Student: The target is TsaE, a bacterial protein that helps make a modified base found in certain tRNAs. The version here comes from Gammaproteobacteria and may be one domain of the protein. Target sequence: MSRPGFFLADAEATERAGAALAQCPGLKQVRQIHLQGDLGAGKTTLVRGLLHALGHRGTVRSPTYTLLEPYELPGLTVLHFDLYRVADPEELEYLGVREQSDARTLWLVEWPDRGAGWLPAPELVASLRQDGDGRRLSFSGPQAGTISAQMGDF
The binder is a minibinder of 68 residues, the first version of what we call the template. Starting sequence: NRLKREVRRIFRRIFERIKRANSATLKIQRTTTSEEVKEAAHALRYALRMAYRSARRAYKALMRALSQ

A model of the two together, with the target as the first chain:
Amino acid sequence: MSRPGFFLADAEATERAGAALAQCPGLKQVRQIHLQGDLGAGKTTLVRGLLHALGHRGTVRSPTYTLLEPYELPGLTVLHFDLYRVADPEELEYLGVREQSDARTLWLVEWPDRGAGWLPAPELVASLRQDGDGRRLSFSGPQAGTISAQMGDF
Amino acid sequence: NRLKREVRRIFRRIFERIKRANSATLKIQRTTTSEEVKEAAHALRYALRMAYRSARRAYKALMRALSQ
């Protein structure tokens, strides 16, 4: 019985998955990625791999307290959200980010359910769950088929 | 009533000013090369989040009281 998604043996594999995602041509059609998974599932590690592959040098930490961390990259702005501490989506109105988002802006949203009703619909949902001693990354949403095919071996 | 209209008008201005301050701080954070300025912007954005939450809470409580 085959299992959907990609097995990730460790954190290095999770970072490589983020890098592979960054290299997918289909990513250009994605404005919103929702990241699902429990605490410690590897969401921020995936984001780190992606940001490093897009050219960010330096640390990548989840912005739990400020809700949002921007990254200015060549030809692309990435907005990394962590909504873990959000109790009411109305709290997000002060961010003003809808006015800041355009075709060259990519949202990476950890804990997207906490922003339900406020967040735009994602083109891609990346889910990380425990799979034995490792993790399994799977995709859903309108671009999932394209991205899954483009991820290849990593 | 008129009092409720006044309260809504006042708080709308407060919310808009906090939003503008956050947007300006984000712009500074996005464009600076100074790590010191980035850390200060990060701290200010956290303070603005707390101010927004407090203002929202106060507004809801006052509007509830005026509806009785």
What does the site look like?

Tutor: It is a strongly acidic surface with some greasy patches. The target offers E69 and E72 on a strand, D88 in a loop, and E90, E91, E93 and E99 on helices. Among them lie Y65, L68, P70, Y94 and L95. The binder lays two helices across this. On helix 1, K19, N22, L26, Q29 and R30 face the target; on helix 2, H42, R45, Y46, R49, Y52, R53, R56 and K60 do. One caution: no binding has been measured here, and the structures and the outcomes are all computed.

Student: Start with Y52->F, on helix 2. In the template, Y52 rests against the target's E91 and Y94. What does removing its hydroxyl do?

Tutor: Predicted affinity is essentially unchanged, so the template stays as it is. F52 keeps the contacts with E91 and Y94. The hydroxyl has no listed role at the interface, which probably explains why it isn't missed.

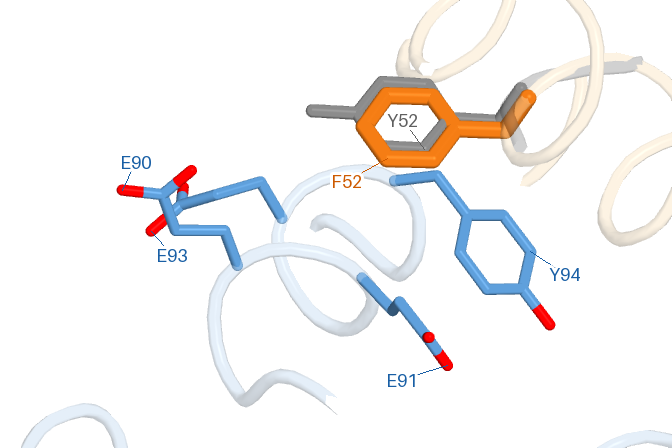
Y52->F on the binder, old side chain gray and new one orange, with the target's E90, E91, E93 and Y94 in blue. Here and below, any dashes link polar atoms that lie close in one sampled model; the text counts only contacts that most of the models share.

Student: Next is L26->Y, on helix 1. L26 sits on the target's L68 and P70, so does a larger, aromatic side chain suit that spot?

Tutor: Predicted binding is weaker with this swap, and L26 is kept. The model doesn't settle on a reliable placement for Y26, so its contacts can't be compared with the old ones. A plausible reading is that the bulkier ring fits poorly where leucine meets L68 and P70.

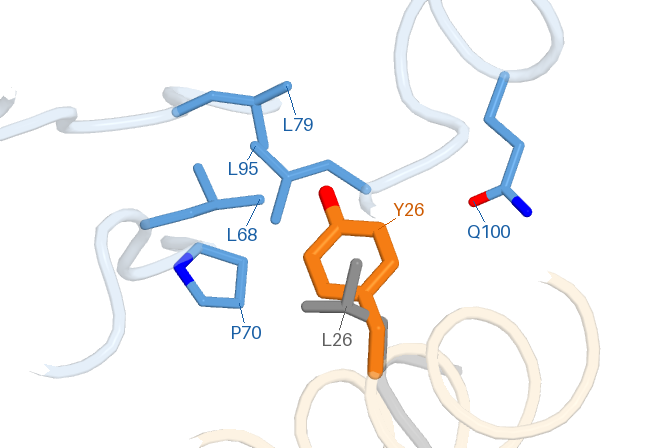
L26->Y on the binder, shown with the target's L68, P70, L79, L95 and Q100.

Student: And L26->R at the same position, given how acidic the target is?

Tutor: This swap lowers predicted affinity too, and the template doesn't change. R26 also lacks a dependable modelled position. Leucine's neighbours are L68 and P70, both nonpolar, so a charged side chain probably gives up greasy contact there without a clear partner in return.

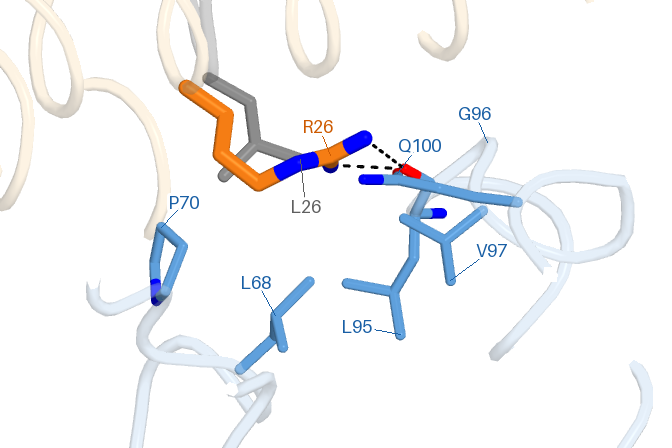
L26->R on the binder, shown with the target's L68, P70, L95, G96, V97 and Q100.

Student: Now E39->Q, on helix 2, which removes a negative charge from the binder. Does E39 touch the target?

Tutor: Predicted affinity stays about level, and E39 remains. Neither E39 nor Q39 holds a steady contact with the target. That probably leaves the swap little to change.

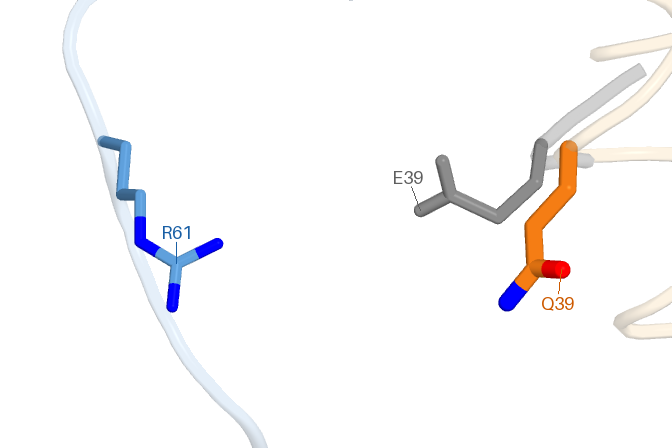
E39->Q on the binder, shown with the target's R61.

Student: K19->R, on helix 1, keeps the positive charge. K19 packs against the target's Y94 and G96 and forms a salt bridge with E99. Does arginine do the job as well?

Tutor: About equally well: predicted binding is neither clearly stronger nor clearly weaker, and the template keeps K19. R19 still packs against Y94 and G96, but the salt bridge with E99 is no longer seen. That single bridge is probably not decisive.

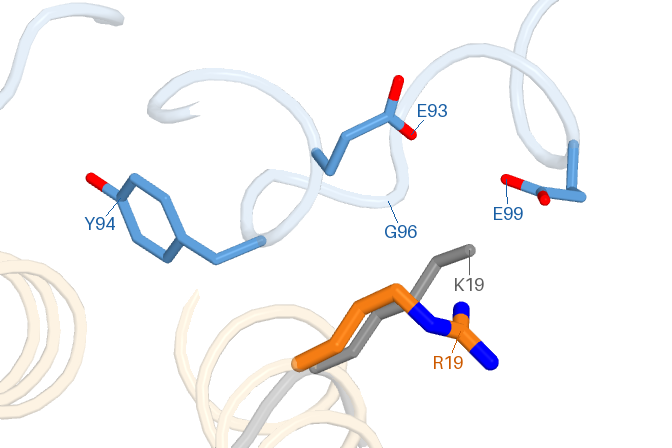
K19->R on the binder, shown with the target's E93, Y94, G96 and E99.

Student: R56->K is the reverse exchange, near the far end of helix 2. R56 forms a salt bridge with the target's E90. What happens with lysine?

Tutor: Predicted affinity is much higher, and the candidate with K56 becomes the template. Yet K56 makes the same salt bridge with E90, so the direct contact can't explain the gain. The differences lie elsewhere: F15 now packs on the target's Y94, while R49 leaves it. N22 now packs on L95, and its hydrogen bond moves from the backbone of L95 to that of Y94. This resettling may contribute, but that is only an inference.

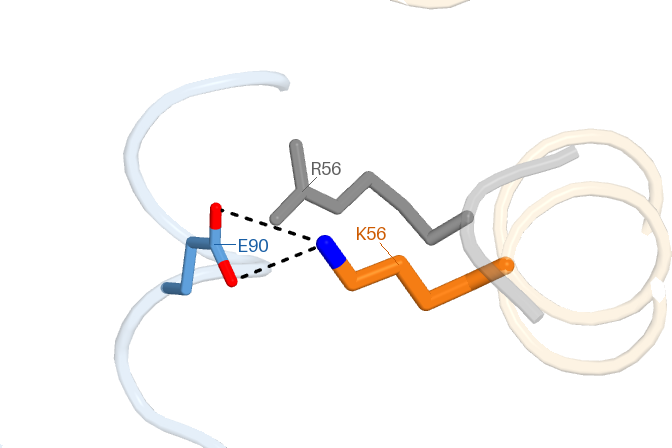
R56->K on the binder, shown with the target's E90.

Student: With K56 in place, consider E6->R, early in helix 1. It turns a negative charge positive. Does that help against an acidic target?

Tutor: Predicted affinity barely moves, so E6 stays. Neither side chain has a steady contact with the target. Charge probably counts for little at this distance from a partner.

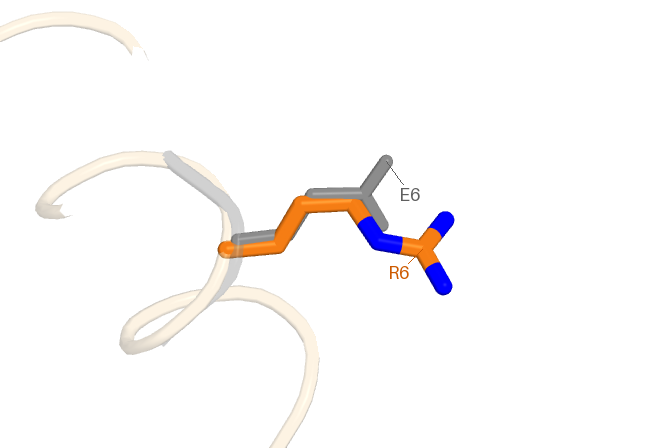
E6->R on the binder, with no target residue close enough to be drawn.

Student: R45->Q, on helix 2, removes a charge from a residue that does touch the target. R45 packs on T66, hydrogen-bonds to the backbone of L68 and forms a salt bridge with E69. How much survives?

Tutor: Predicted binding is much weaker, and R45 is retained. Q45 still packs on T66 and still bonds to the backbone of L68, but glutamine has no charge, so the salt bridge with E69 is gone. Nearby, the binder's H42 shifts from T66 to E69. Losing the charge pair is the likeliest reason for the drop.

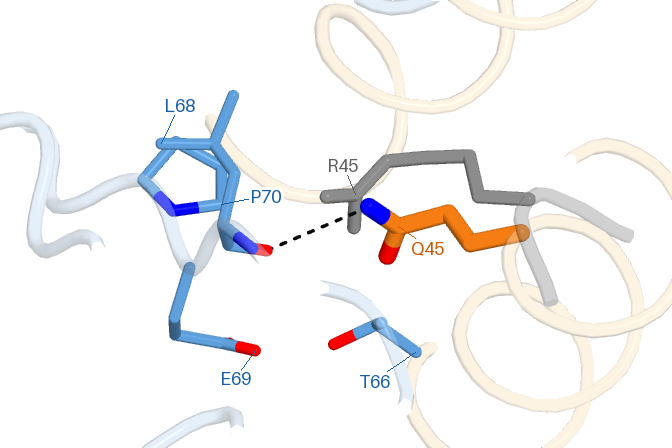
R45->Q on the binder, shown with the target's T66, L68, E69 and P70.

Student: Then I18->R, on helix 1. I18 only grazes the target's Y94. Could a longer, charged side chain reach more?

Tutor: It does reach more, yet predicted affinity falls sharply and the template keeps I18. R18 packs on Y94 more fully than isoleucine does, so the contacts with the target don't explain the loss. The greasy side chain may matter within the binder itself, though the contacts listed can't confirm that.

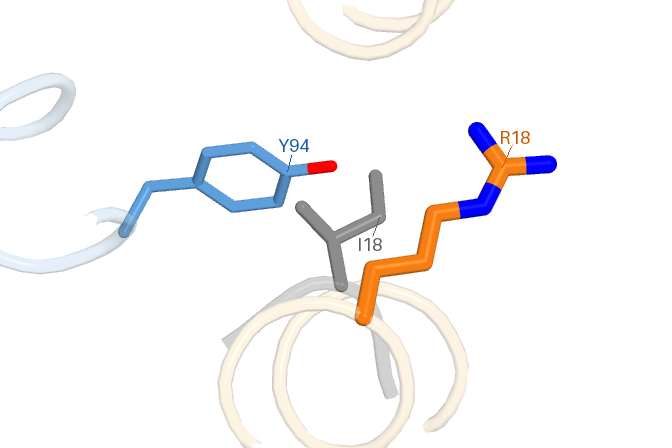
I18->R on the binder, shown with the target's Y94.

Student: H42->R, at the start of helix 2's contact with the target. H42 packs on T66 and hydrogen-bonds to E69. What does a full positive charge do there?

Tutor: Predicted affinity increases, and R42 joins K56 in the template. R42 packs on E69 and forms a salt bridge with it, while the contact with T66 is given up. R45 also stops packing on T66. Pairing a firmly charged arginine with an acidic residue probably outweighs those losses.

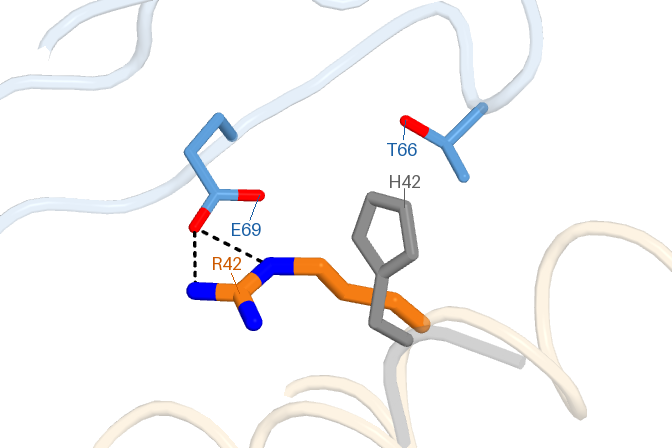
H42->R on the binder, shown with the target's T66 and E69.

Student: Since the template has changed, E6->R is worth asking about again. Does the new background alter the answer?

Tutor: No: predicted affinity again holds roughly steady, and E6 remains. Position 6 still has no steady contact with the target, whichever residue is there. The likely reason is the same, that the charge has no partner within reach.

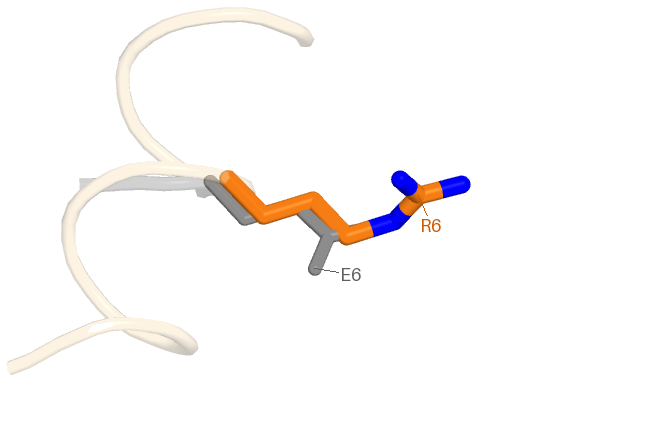
E6->R on the binder in the updated template, with no target residue close enough to be drawn.

Student: F15->Y, on helix 1, adds a hydroxyl to a ring that packs on the target's Y94. Is that an extra chance to bond?

Tutor: The bond forms, but predicted affinity is lower, so F15 stays. Y15 packs on E93 and Y94 and hydrogen-bonds to the backbone of Y94. Meanwhile N22 drops its own bond to that backbone and its packing on L95, returning to the backbone of L95 and to Y94, and S23 loses its contact with G96. The new bond probably comes at its neighbours' expense.

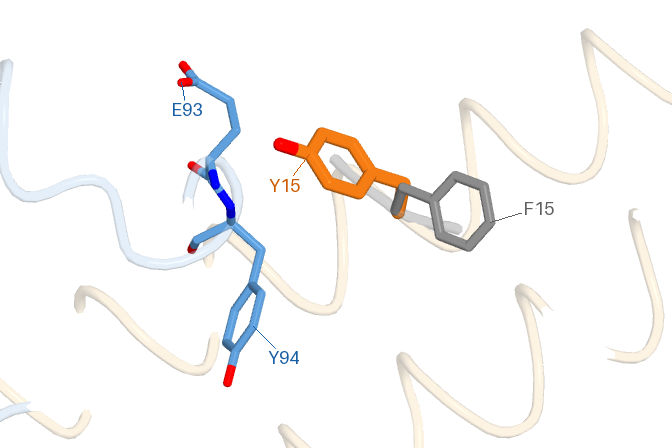
F15->Y on the binder, shown with the target's E93 and Y94.

Student: Back to position 26 with a gentler exchange, L26->I. L26 now packs on L68, P70 and Q100. Both residues are greasy and equal in size, so does the shape matter?

Tutor: It seems to, since predicted binding is weaker and L26 is kept. I26 holds on to L68 and P70 but loses Q100. F15 also comes away from Y94, and N22 goes back to bonding with the backbone of L95. Isoleucine's different branching probably fills this spot less well.

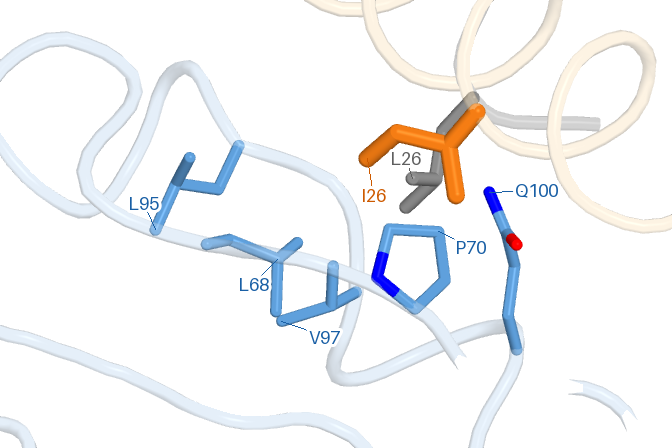
L26->I on the binder, shown with the target's L68, P70, L95, V97 and Q100.

Student: N22->Y, on helix 1, puts a large ring where a small polar side chain bonds to the backbone of Y94 and packs on L95. Does the added surface pay?

Tutor: No, predicted affinity drops by a large margin, and N22 stays in the template. Y22 does find contacts: it packs on L95 and V97 and bonds to the backbone of T66. But K19 loses a salt bridge with E93, and S23 loses both its packing on G96 and its backbone hydrogen bond to Q100. The ring is probably too bulky for its neighbours to keep their places.

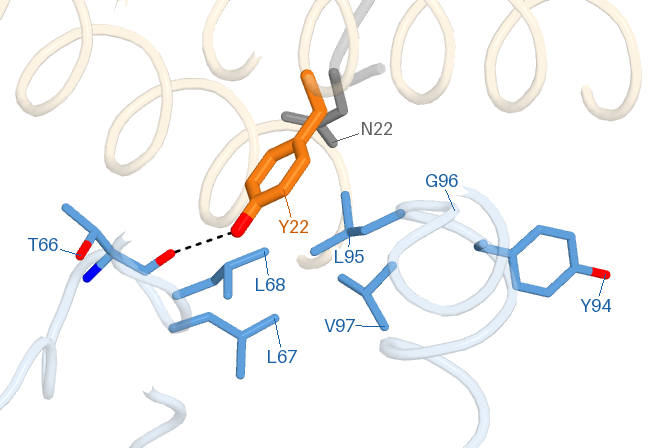
N22->Y on the binder, shown with the target's T66, L67, L68, Y94, L95, G96 and V97.

Student: K60->E, near the end of helix 2, reverses a charge. K60 only just reaches the target's D88. Can so slight a contact matter?

Tutor: Here it appears to: predicted affinity is far lower, and K60 stays. E60 puts a negative charge close to D88 and E90, which are negative too, and repulsion is the likely reason. F15 also loses Y94, and N22 moves back to the backbone of L95.

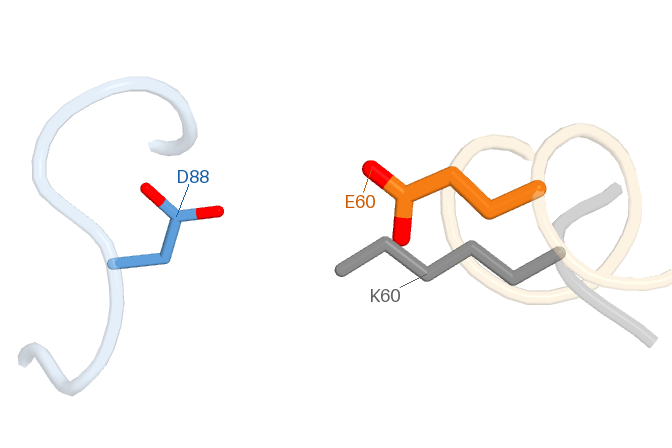
K60->E on the binder, shown with the target's D88.

Student: R49->K, in the middle of helix 2, keeps the charge. R49 bonds to the backbone of Y65 and R85, packs on L67 and forms a salt bridge with E91. Can lysine cover all that?

Tutor: Only in part, and predicted binding is much weaker, so R49 remains. K49 keeps the bond to the backbone of Y65 and the packing on L67, and adds Y94. It loses the bond to the backbone of R85 and the salt bridge with E91. Arginine can make more hydrogen bonds at once than lysine, which probably matters here.

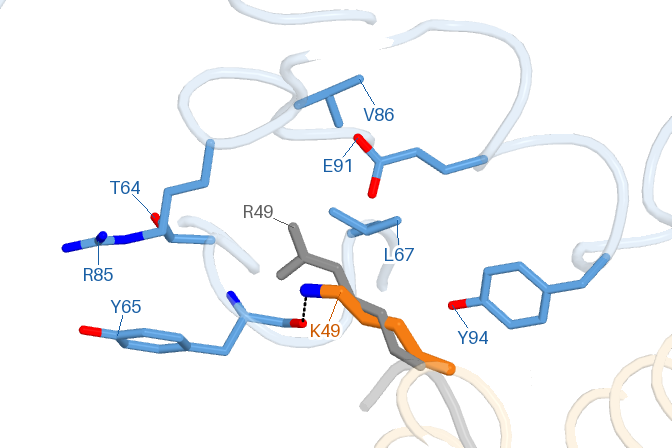
R49->K on the binder, shown with the target's T64, Y65, L67, R85, V86, E91 and Y94.

Student: Return to position 52 with Y52->R. The tyrosine packs on E91 and Y94. With so many acids nearby, is a charge better than a ring?

Tutor: Not by this prediction: affinity decreases, and Y52 is kept. R52 gains a salt bridge with E90 and still packs on Y94, but it gives up E91. Around it, F15 loses Y94 and S23 loses G96. Since F52 made little difference earlier, the aromatic ring is probably what counts here.

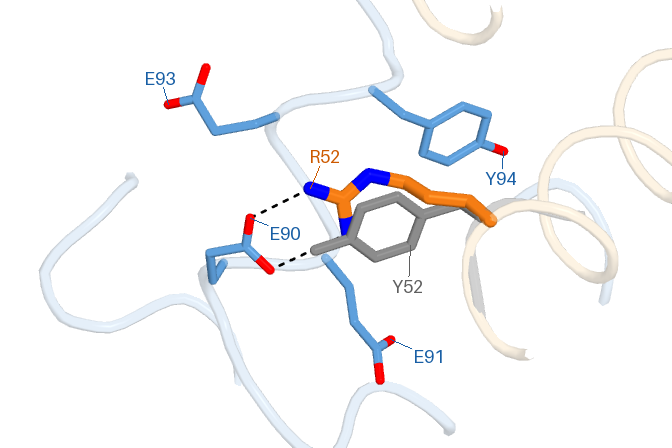
Y52->R on the binder, shown with the target's E90, E91, E93 and Y94.

Student: And E16->I, on helix 1, which trades a charge for a greasy side chain? E16 comes only marginally close to the target's Y94.

Tutor: Predicted affinity is much the same, and E16 stays. I16 has no steady contact with the target at all. So little was in place to begin with that its loss probably costs nothing noticeable.

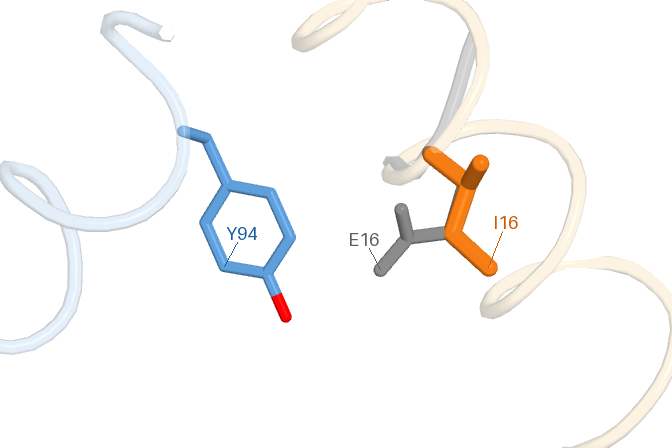
E16->I on the binder, shown with the target's Y94.

Student: Where does that leave the template?

Tutor: The best design carries two swaps, R56->K and H42->R, and its predicted affinity is far higher than the starting design's. Final sequence: NRLKREVRRIFRRIFERIKRANSATLKIQRTTTSEEVKEAARALRYALRMAYRSAKRAYKALMRALSQ

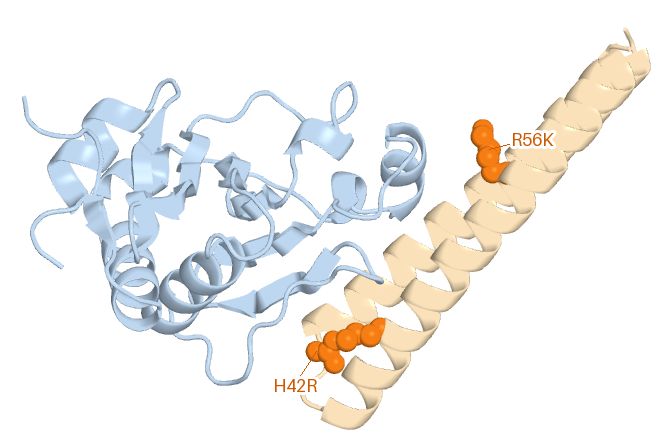
The whole final complex, target pale blue and binder pale orange, with the side chains that differ from the start as orange spheres.

Student: What does this target want from a binder, then?

Tutor: The predictions favor positive charge placed directly opposite the target's acids. On helix 2, position 42 does better with arginine than histidine, pairing with E69. Position 45 favors arginine over glutamine, though that was tested before R42 arrived. Position 49 wants arginine specifically, because lysine loses contacts. Position 56 favors lysine, for reasons its own contact with E90 doesn't reveal. Position 60 should not be negative, so near D88 and E90. On helix 1, position 19 accepts lysine or arginine.

The greasy and aromatic spots are just as particular. Position 26 wants leucine against L68 and P70; tyrosine, arginine and isoleucine all do worse. Position 15 favors phenylalanine over tyrosine, and position 52 needs a ring, with or without its hydroxyl. Position 22 favors a small polar asparagine over a bulky tyrosine, and position 18 favors isoleucine over arginine, though the contacts don't show why.

What to avoid is adding charge or bulk simply because the surface is acidic or has room for another contact. Several swaps gain a contact and still lose predicted affinity. At positions 6, 16 and 39, which have little or no contact with the target, the swaps tried make no clear difference.